The starting design is an antibody Fv that sits on a patch of loop, strand and helix of an FeS cluster biogenesis domain-containing protein from Peptoniphilus, whose sequence here may be a single domain. All structures and binding effects described are model predictions, and experiments might show something different.

Target: MRIDSLALKYLHENSIDYIVIKSTMDIQFLGCACGGGTEAKIVPVVEEGRGEFKDSSKFILEVIDNINVYIGKSILNNLDDNSEVSVESKFFKKKLVVKNFKSEVLNKI

Starting design: VH: EVQLVESGAEVVKPGASVKMSCKASGYTFTNKPIHWIKQTPGQGLEWIGAINLGNGEASYTQKFKVKATLTSDKSSSTAYMQLSSLTSEDSAVYFCARPRFRGVLYFGYWGQGTSVTVSS VL: DIVMTQSPASLTVSLGQRATISCRASKSLSDGRYEQLHWYQQRPGQPPKLLIYLVDILKSGVPARFNGSGSGTDFTLNIHPVEEEDAATYYCQHMDESSSTFGSGTKLEIK

Structure prediction before any mutation:
């Protein structure tokens, strides 16, 4: 797992001491007027923090470019060496994201 | 895809030395060490040591500190292990392996193994 | 410094039954956050393959019939139901930043 140069610059400029990578569920409706299903998949969420992160047995710690990166144990299988923390800009806000995350579709409902 | 490819089997005489290689590919290089593991039928898996491909620093278990020498070539992403003063006890399969994360220390990637036979 | 004691050395189990493999550490493996205890499967002529890491987390693609458990010094690998492809040698491992120690191995045979 890596941090790209733009994300690293963002973290330093905003005095961010650590980031937390965990998952959330993304639910999409498969469109059809006659009735479609839904898809749920695990997608990454990046949170940022200052000071000390309160440790949890549900996270591992990776130190990448002197940044403390806390990774949820539940998503370790979804990451590899090519996974990368990046920054996206959308409508006046910058947001940390994970690229090359191996998402899996959980269910169609 | 991450791959570790080891050099071919060696048949060597007692008292000689052997040098084997482990070429890493399929990932953007980071400062992740290459580890070496010895396997014998009677002793199972024994950790020999590790080398950092970034700075060339090596560490060894006490048992192998004199027997083994770990080196690397960063430009080719290749780690090397030399075994010296070979005896029949050095006959084994030697694996290279790499952890996936630095905070969780398991070998996620393994070479295919290099067989060394010490025969008179 | 940590010794990993694995038992039994060999195990024969009927197809569809439960195989239970024990791994005992000479010292607690807890670091206050998690325990660096991992399980590998090795078939003849192949390198070891990671099966379970951090005591109980299945590697991607590993069937759910594999289960890891334990804490402190006592850890267990369970296989239920046992299938023909599970015939292999199994190793537990502890690793920290300076060293790695493997258990002695358990050969599983299916009858």
């Amino acid at each position: 797992m890596r941090i790209d140069s733009l994300a690293l610059k963002y973290l330093h400029e905003n005095s961010i001491d650590y980031i937390v990578i965990k998952s959330t569920m993304d639910i999409q409706f498969l469109g059809c007027a006659c009735g479609g299903g839904t898809e749920a998949k695990i997608v990454p969420v990046v949170e940022e923090g200052r000071g000390e992160f309160k440790d949890s047995s549900k996270f591992i710690l990776e130190v990448i470019d002197n940044i403390n990166v806390y990774i949820g144990k539940s998503i370790l299988n979804n990451l590899d060496d090519n996974s990368e923390v990046s920054v996206e800009s959308k409508f006046f806000k910058k947001k940390l994201v994970v690229k090359n995350f191996k998402s899996e579709v959980l269910n169609k409902i | 895809e991450v791959q570790l490819v080891e050099s071919g089997a060696e048949v060597v005489k007692p008292g000689a030395s052997v040098k084997m290689s482990c070429k890493a590919s399929g990932y953007t290089f980071t400062n992740k060490p290459i580890h070496w593991i010895k396997q014998t039928p009677g002793q199972g898996l024994e950790w020999i040591g590790a080398i950092n491909l970034g700075n060339g620093e090596a560490s060894y278990t006490q048992k192998f500190k004199v027997k083994a020498t770990l080196t690397s070539d960063k430009s080719s992403s290749t780690a090397y292990m030399q075994l010296s003063s070979l005896t029949s006890e050095d006959s084994a399969v030697y694996f290279c392996a790499r952890p996936r994360f630095r905070g969780v220390l398991y070998f996620g990637y393994w070479g295919q193994g290099t067989s060394v036979t010490v025969s008179s | 410094d940590i010794v990993m004691t694995q038992s039994p050395a060999s195990l024969t189990v009927s197809l569809g039954q439960r195989a239970t493999i024990s791994c005992r550490a000479s010292k607690s493996l807890s670091d206050g956050r998690y325990e660096q205890l991992h399980w590998y499967q090795q078939r003849p002529g192949q390198p070891p393959k990671l099966l379970i890491y951090l005591v109980d987390i299945l590697k991607s693609g590993v069937p759910a019939r594999f289960n890891g458990s334990g804490s402190g010094t006592d850890f267990t690998l369970n296989i239920h139901p046992v299938e023909e492809e599970d015939a292999a040698t199994y190793y537990c491992q502890h690793m920290d930043e300076s060293s790695s120690t493997f258990g002695s191995g358990t050969k599983l045979e299916i009858k």

Binder residues carry H: for the heavy chain or L: for the light chain, target residues have no prefix, and numbering is sequential along each chain.

In CDR-H3, H:F101 lies against I60, E62, L76 and L79, with H:V104 also on I60. The backbones of H:R102 and H:G103 hydrogen-bond to strand residue E62, and H:R100 bonds to the backbone of L76 and L79. Loop residue D81 forms salt bridges with H:K32 and H:R98 and touches H:Y27. In CDR-L1, L:R33 pairs with D55 and L:Y34 rests on I60 and K73. CDR-L2 and framework residue L:Y53 cover K73 and the helical L76 and N77.

The first mutant, L:L54Q + L:S60G, scores far below the starting design. These CDR-L2 positions originally contact K73 and N77, and the mutant has no reliable pose from which to read new contacts. Glutamine may suit the aliphatic stem of K73 less than leucine does, but glycine could equally unsettle the loop.

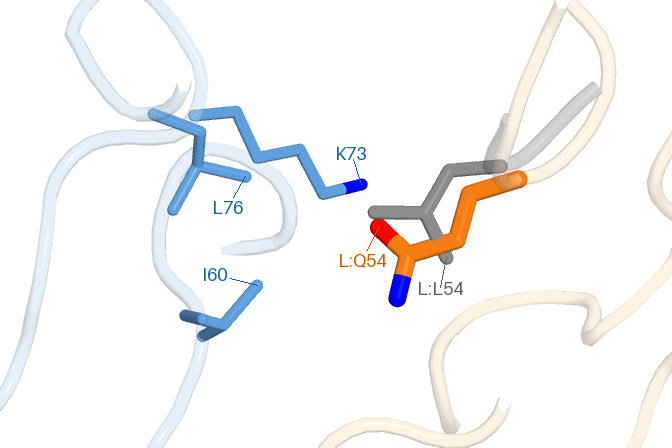
L:L54Q near I60, K73 and L76, laid onto the earlier pose, with the old side chain gray, the new one orange and target residues blue. These views use one predicted model apiece and draw its polar contacts as dashes; the text counts only contacts that most of the models share.

With H:Y27I + L:R33Y, predicted affinity decreases. The CDR-H1 isoleucine hardly reaches D81, on which the tyrosine rested. L:Y33 lies against S56, giving up the arginine's salt bridge to D55 and its hydrogen bond to the F59 backbone. A neutral ring probably replaces a cation poorly beside this acidic loop, though either swap may contribute.

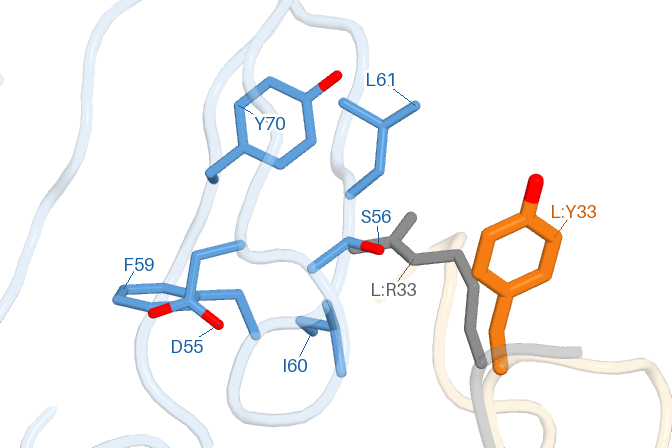
L:R33Y with D55, S56, F59 and I60.

H:F101I + L:S60D is greatly inferior by the score, and the model cannot place it with confidence. Isoleucine may be too small for the largely nonpolar patch the phenylalanine covers, while aspartate brings a charge to the position beside N77. The two effects cannot be separated.

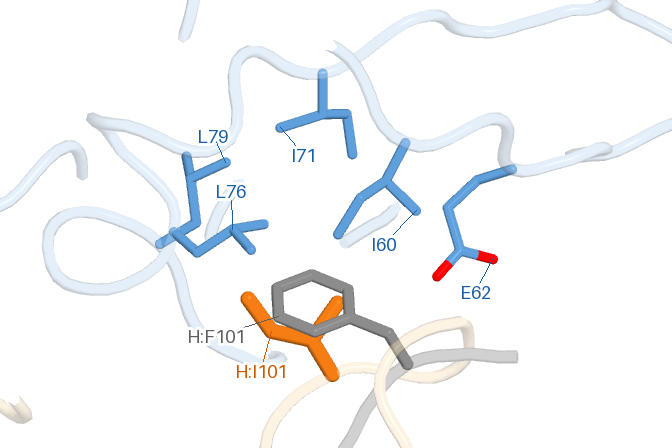
H:F101I among I60, E62, I71, L76 and L79.

Predicted affinity is essentially unchanged by L:L58I + L:S60T. Position L:58 bonds to N77 through its backbone, which isoleucine does as well as leucine. L:T60 trades serine's packing on N77 for a hydrogen bond to that residue's backbone and a contact with V105. These conservative swaps seem tolerated, but the starting design remains the running best.

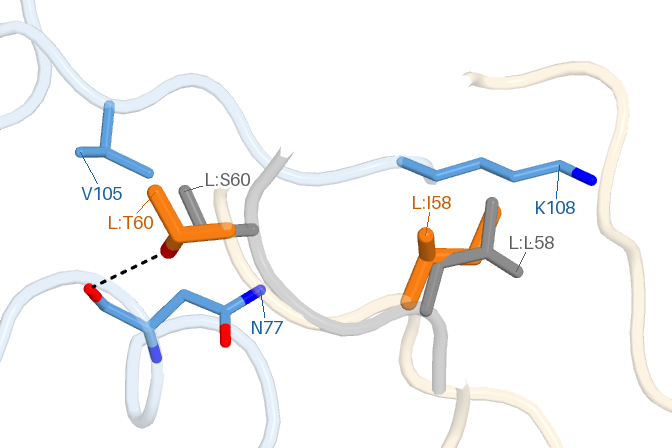
L:S60T and L:L58I with N77, V105 and K108.

For H:F29Y + L:Y34H, predicted affinity rises. H:29, in CDR-H1, has no lasting target contact before or after. L:H34 keeps the tyrosine's packing on I60 and K73 and adds hydrogen bonds to K73 and the F59 backbone. A compact ring able to donate and accept hydrogen bonds plausibly suits this site, although the swap is not tested alone. Both swaps are carried forward.

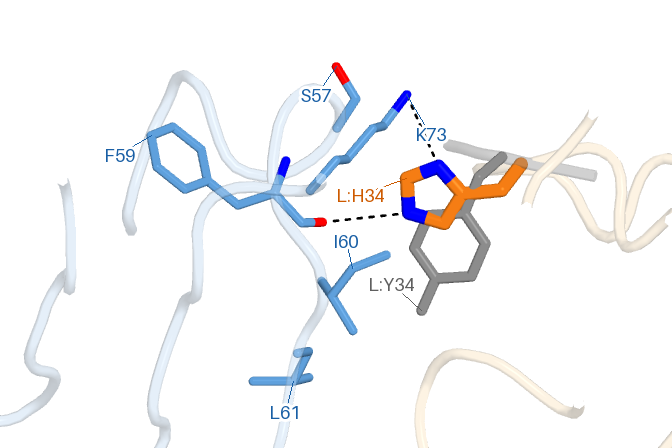
L:Y34H beside S57, F59, I60, L61 and K73.

Predicted affinity falls sharply with H:R98I + L:L54H, which yields no dependable pose. Isoleucine cannot reproduce the salt bridge from H:R98 to D81, and histidine puts a polar ring where leucine lay against K73. Either change could destabilize the complex.

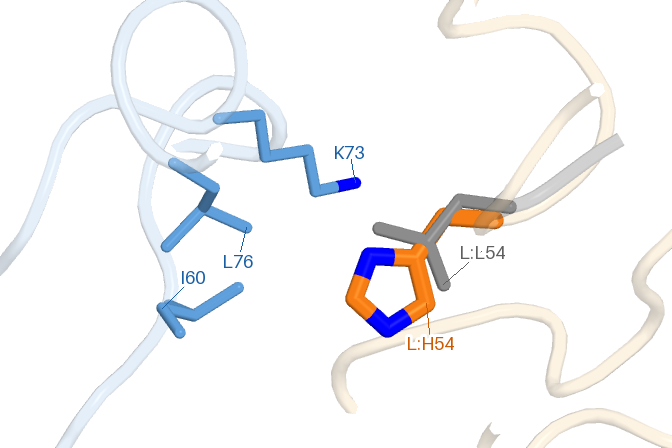
L:L54H near I60, K73 and L76, laid onto the earlier pose.

The predicted effect of H:F101R + H:G103Y is strongly negative. H:R101 still touches L76 and bonds to the backbone of L76 and L79, but loses the ring's packing on E62 and L79. H:Y103 lies on E62 and V63, and the backbone hydrogen bonds from both H:102 and H:103 to E62 disappear. The new contacts apparently cannot compensate for the loop's altered fit against the strand.

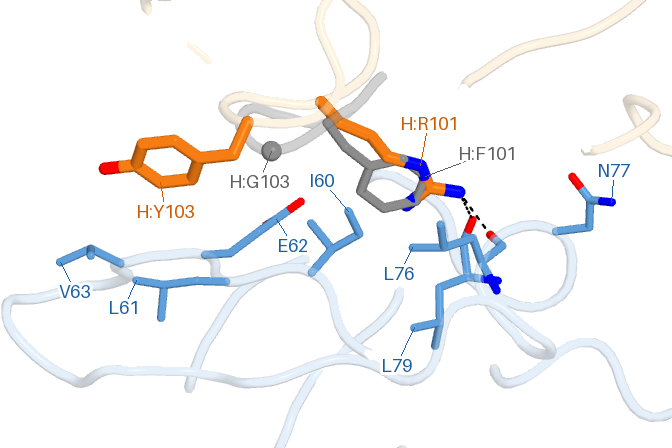
H:F101R and H:G103Y with E62, V63, L76 and L79.

H:F101I + L:I57M scores below the running best. H:I101 contacts L79 and D80, leaving E62 and L76, while in CDR-L2 the methionine keeps isoleucine's contact with K73 and adds S74. H:V2 and H:Y27 also come off D81. The reduced coverage at H:101 is the likelier cause, suggesting that hydrophobicity without the ring's breadth is insufficient.

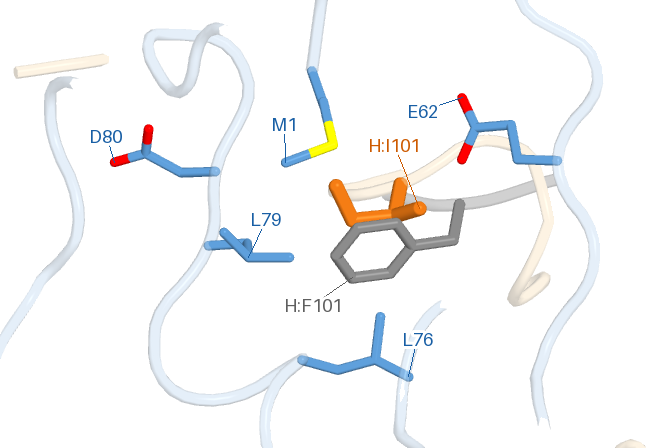
H:F101I with E62, L76, L79 and D80.

The mutant H:R100G + L:Q36Y is superior by the score. In the design it is made from, H:R100 sits close to the like-charged K102. Glycine makes no stable contact and removes that pairing, and H:F101 now reaches I71. L:36, in CDR-L1, has no persistent target contact as either residue. Relief of repulsion is a reasonable explanation, though an indirect effect of the tyrosine is possible. This becomes the running best.

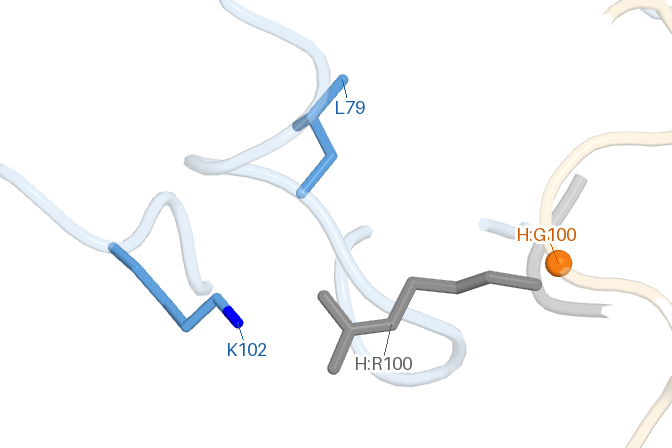
H:R100G near L79 and K102.

L:R33Y + L:H34Y brings a large decrease in predicted affinity, and no pose is trustworthy. The swaps remove the arginine that pairs with D55 and the histidine that bonds to F59 and K73. Tyrosine at L:34 was compatible with the starting pose, so its return alone is unlikely to explain the whole loss.

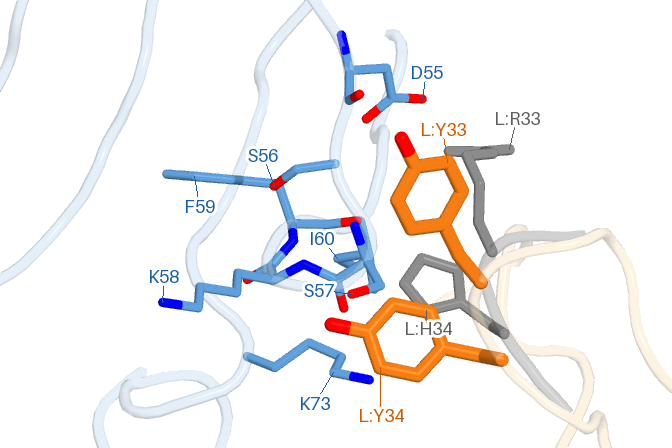
L:H34Y and L:R33Y near D55, F59, I60 and K73, laid onto the earlier pose.

Predicted affinity falls with H:R102T + L:L58I. L:I58 preserves the backbone bond to N77, whereas H:T102 only grazes E62 and L76 and loses its backbone bond to E62. H:F101 also leaves E62 and picks up D80 and D81. Since L:L58I appeared earlier in a neutral mutant, the threonine is the more probable cause, perhaps by reshaping CDR-H3.

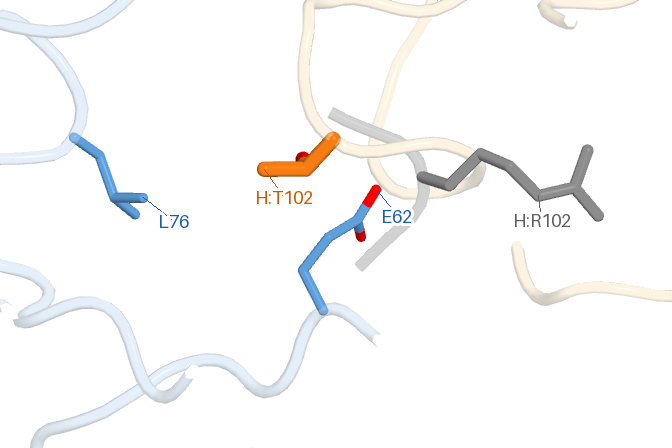
H:R102T with E62 and L76, the old binder laid onto the new pose.

H:F101S + L:H34N scores far below the running best. Serine offers a hydrogen bond to E62 in place of packing across I60, E62, I71, L76 and L79. Asparagine retains histidine's bonds to F59 and K73 but not its packing on S57 and K73. Hydrogen bonds seem a poor substitute for the surface these rings cover.

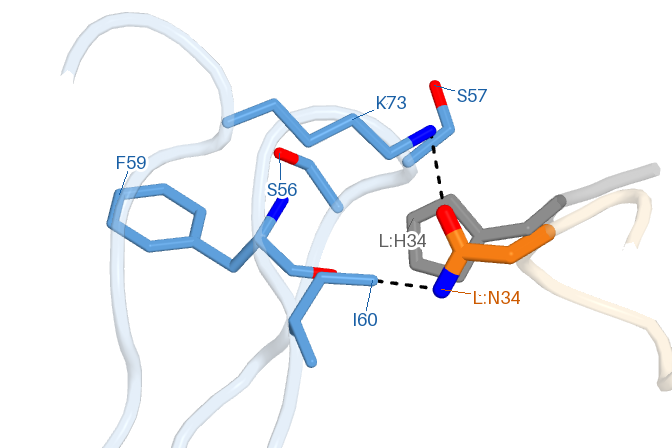
L:H34N with S57, F59, I60 and K73.

The predicted effect of L:D31G + L:K59A is neutral, and neither swap is kept. L:31, in CDR-L1, makes no regular target contact in either form, and L:59, in CDR-L2, only brushes N77 as lysine or alanine. Such peripheral side chains appear to contribute little directly.

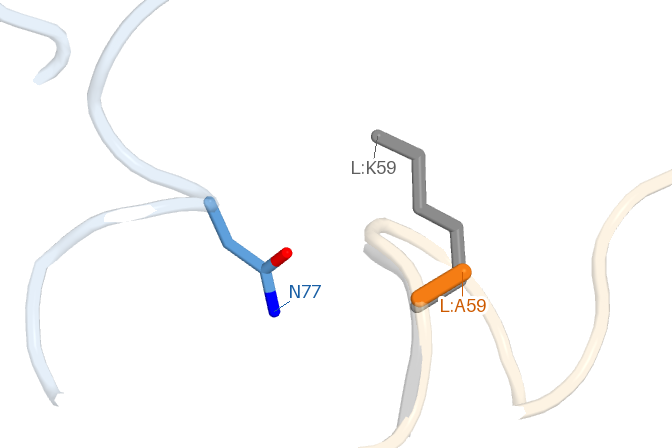
L:K59A beside N77.

H:Y27R + H:G103T is inferior by the score. The arginine leaves D81 despite their opposite charges, and barely meets R2 and N82. H:T103 packs on L61 and bonds to its backbone, replacing glycine's bond to E62, while H:F101 loses L79. As with tyrosine, a side chain at H:103 may disturb the way the loop meets the strand.

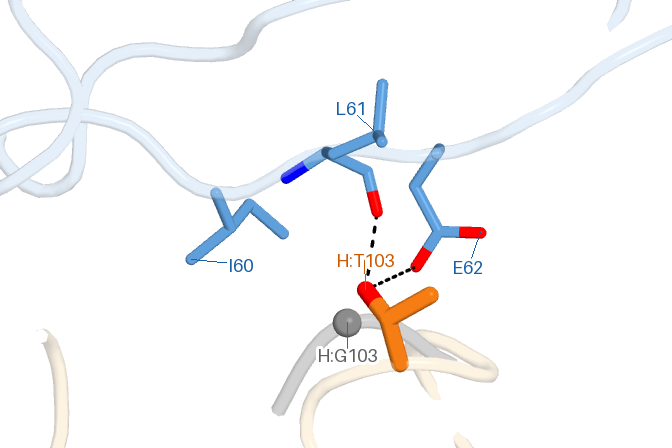
H:G103T with I60, L61 and E62.

Predicted affinity increases with H:G26T + L:K59N, and both swaps join the running best. The CDR-H1 glycine's faint contact with N82 gives way to a threonine with no consistent contact, and L:N59 remains at the fringe of N77. H:Y27 loses its packing on D81. The contacts do not explain the gain.

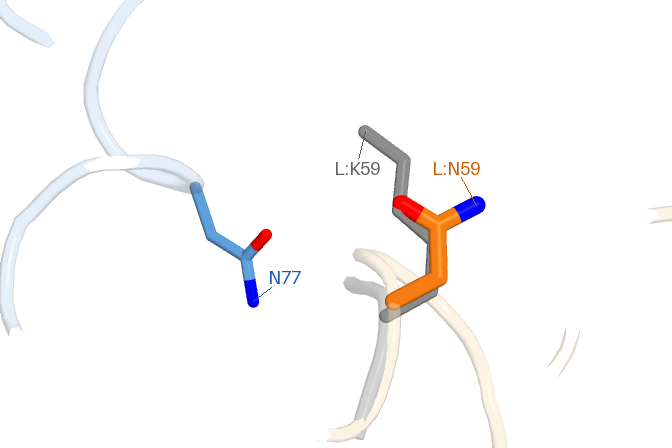
L:K59N beside N77.

Made on this new background, H:F101S + L:H34N has a strongly negative predicted effect. The serine leaves the phenylalanine's patch to contact M1, D80 and D81, and H:R102 moves from E62 to L76 and N77. L:N34 again keeps the hydrogen bonds without the packing. The rearrangement suggests that H:F101 helps hold CDR-H3 in position.

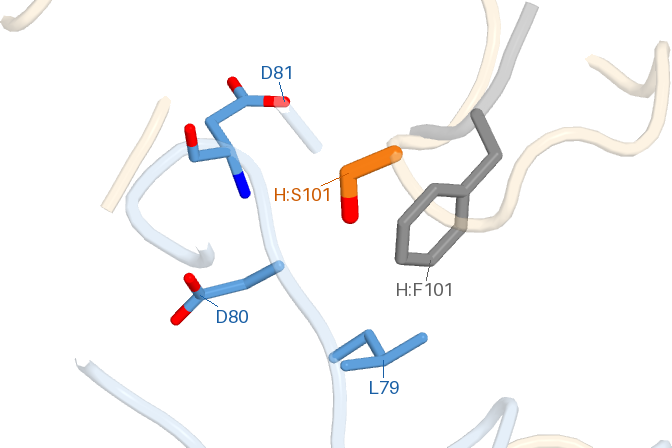
H:F101S with L79, D80 and D81, the old binder laid onto the new pose.

With H:R102L + L:H34E, predicted affinity drops steeply. H:L102 rests on L76 instead of bonding to E62, and H:F101 loses E62 and I71. L:E34 forms a salt bridge with K73 and touches I60, but gives up the F59 backbone bond and the packing on S57 and K73. The new charge pair evidently does not offset these combined losses.

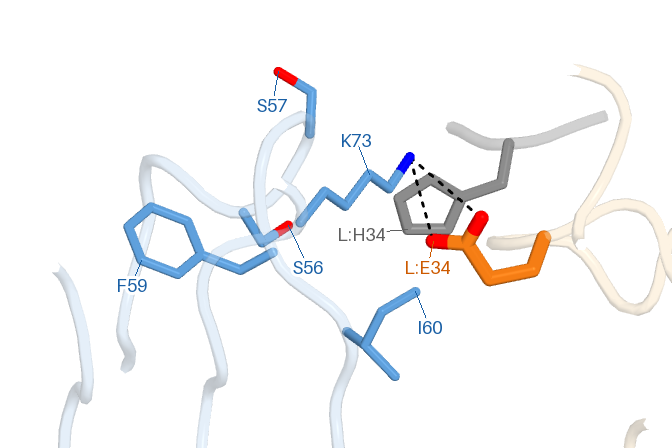
L:H34E with S57, F59, I60 and K73.

H:R102Y + L:H34N is far inferior by the score. The tyrosine preserves the backbone bond to E62, while the asparagine keeps only the hydrogen bond to K73, losing the F59 bond and histidine's packing. The visible damage lies at L:34, although a cost from removing the arginine near acidic E62 cannot be excluded.

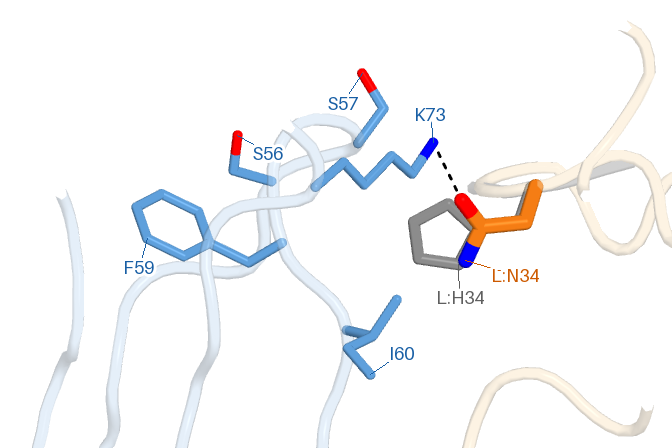
L:H34N with S57, F59, I60 and K73.

The best design overall is therefore H:G26T + H:F29Y + H:R100G + L:Y34H + L:Q36Y + L:K59N. It scores far above the starting design and has a confidently predicted interface, in which H:Y29 now joins H:V2 against D81.

Final design: VH: EVQLVESGAEVVKPGASVKMSCKASTYTYTNKPIHWIKQTPGQGLEWIGAINLGNGEASYTQKFKVKATLTSDKSSSTAYMQLSSLTSEDSAVYFCARPGFRGVLYFGYWGQGTSVTVSS VL: DIVMTQSPASLTVSLGQRATISCRASKSLSDGRHEYLHWYQQRPGQPPKLLIYLVDILNSGVPARFNGSGSGTDFTLNIHPVEEEDAATYYCQHMDESSSTFGSGTKLEIK

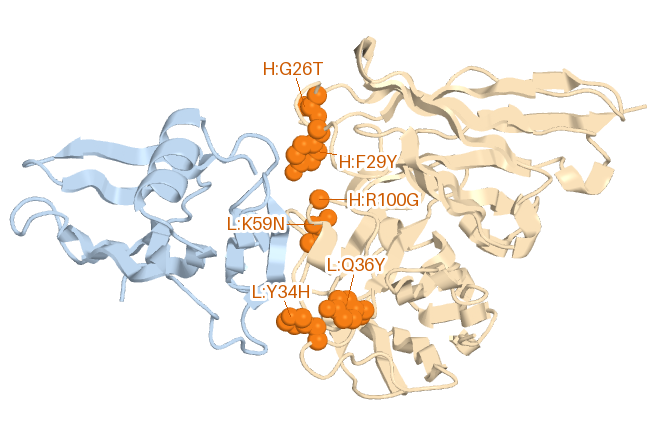
The whole final complex, with the target pale blue, the binder pale orange and side chains that differ from the start as orange spheres.

For this target, the predictions favor a broad aromatic side chain at H:101, covering E62, I71, L76 and L79, within a loop whose backbone bonds to E62. Arginine at H:102 and glycine at H:103 suit that arrangement, with H:V104 on I60. They also favor arginines at H:98 and L:33 opposite D81 and D55, and histidine at L:34, which combines packing with hydrogen bonds to K73 and the F59 backbone. Nonpolar L:L54 and L:I57 lie along K73, while L:Y53 and the L:58 backbone hold N77, where conservative swaps at L:58 and L:60 are tolerated.

The predictions argue against a positive charge at H:100 near K102, smaller or charged replacements for H:F101, side chains at H:103, polar residues at L:54, and asparagine or glutamate at L:34. Because every mutant carries two swaps, these preferences are inferences, strongest at H:101 and L:34, where the pattern recurs with different partners.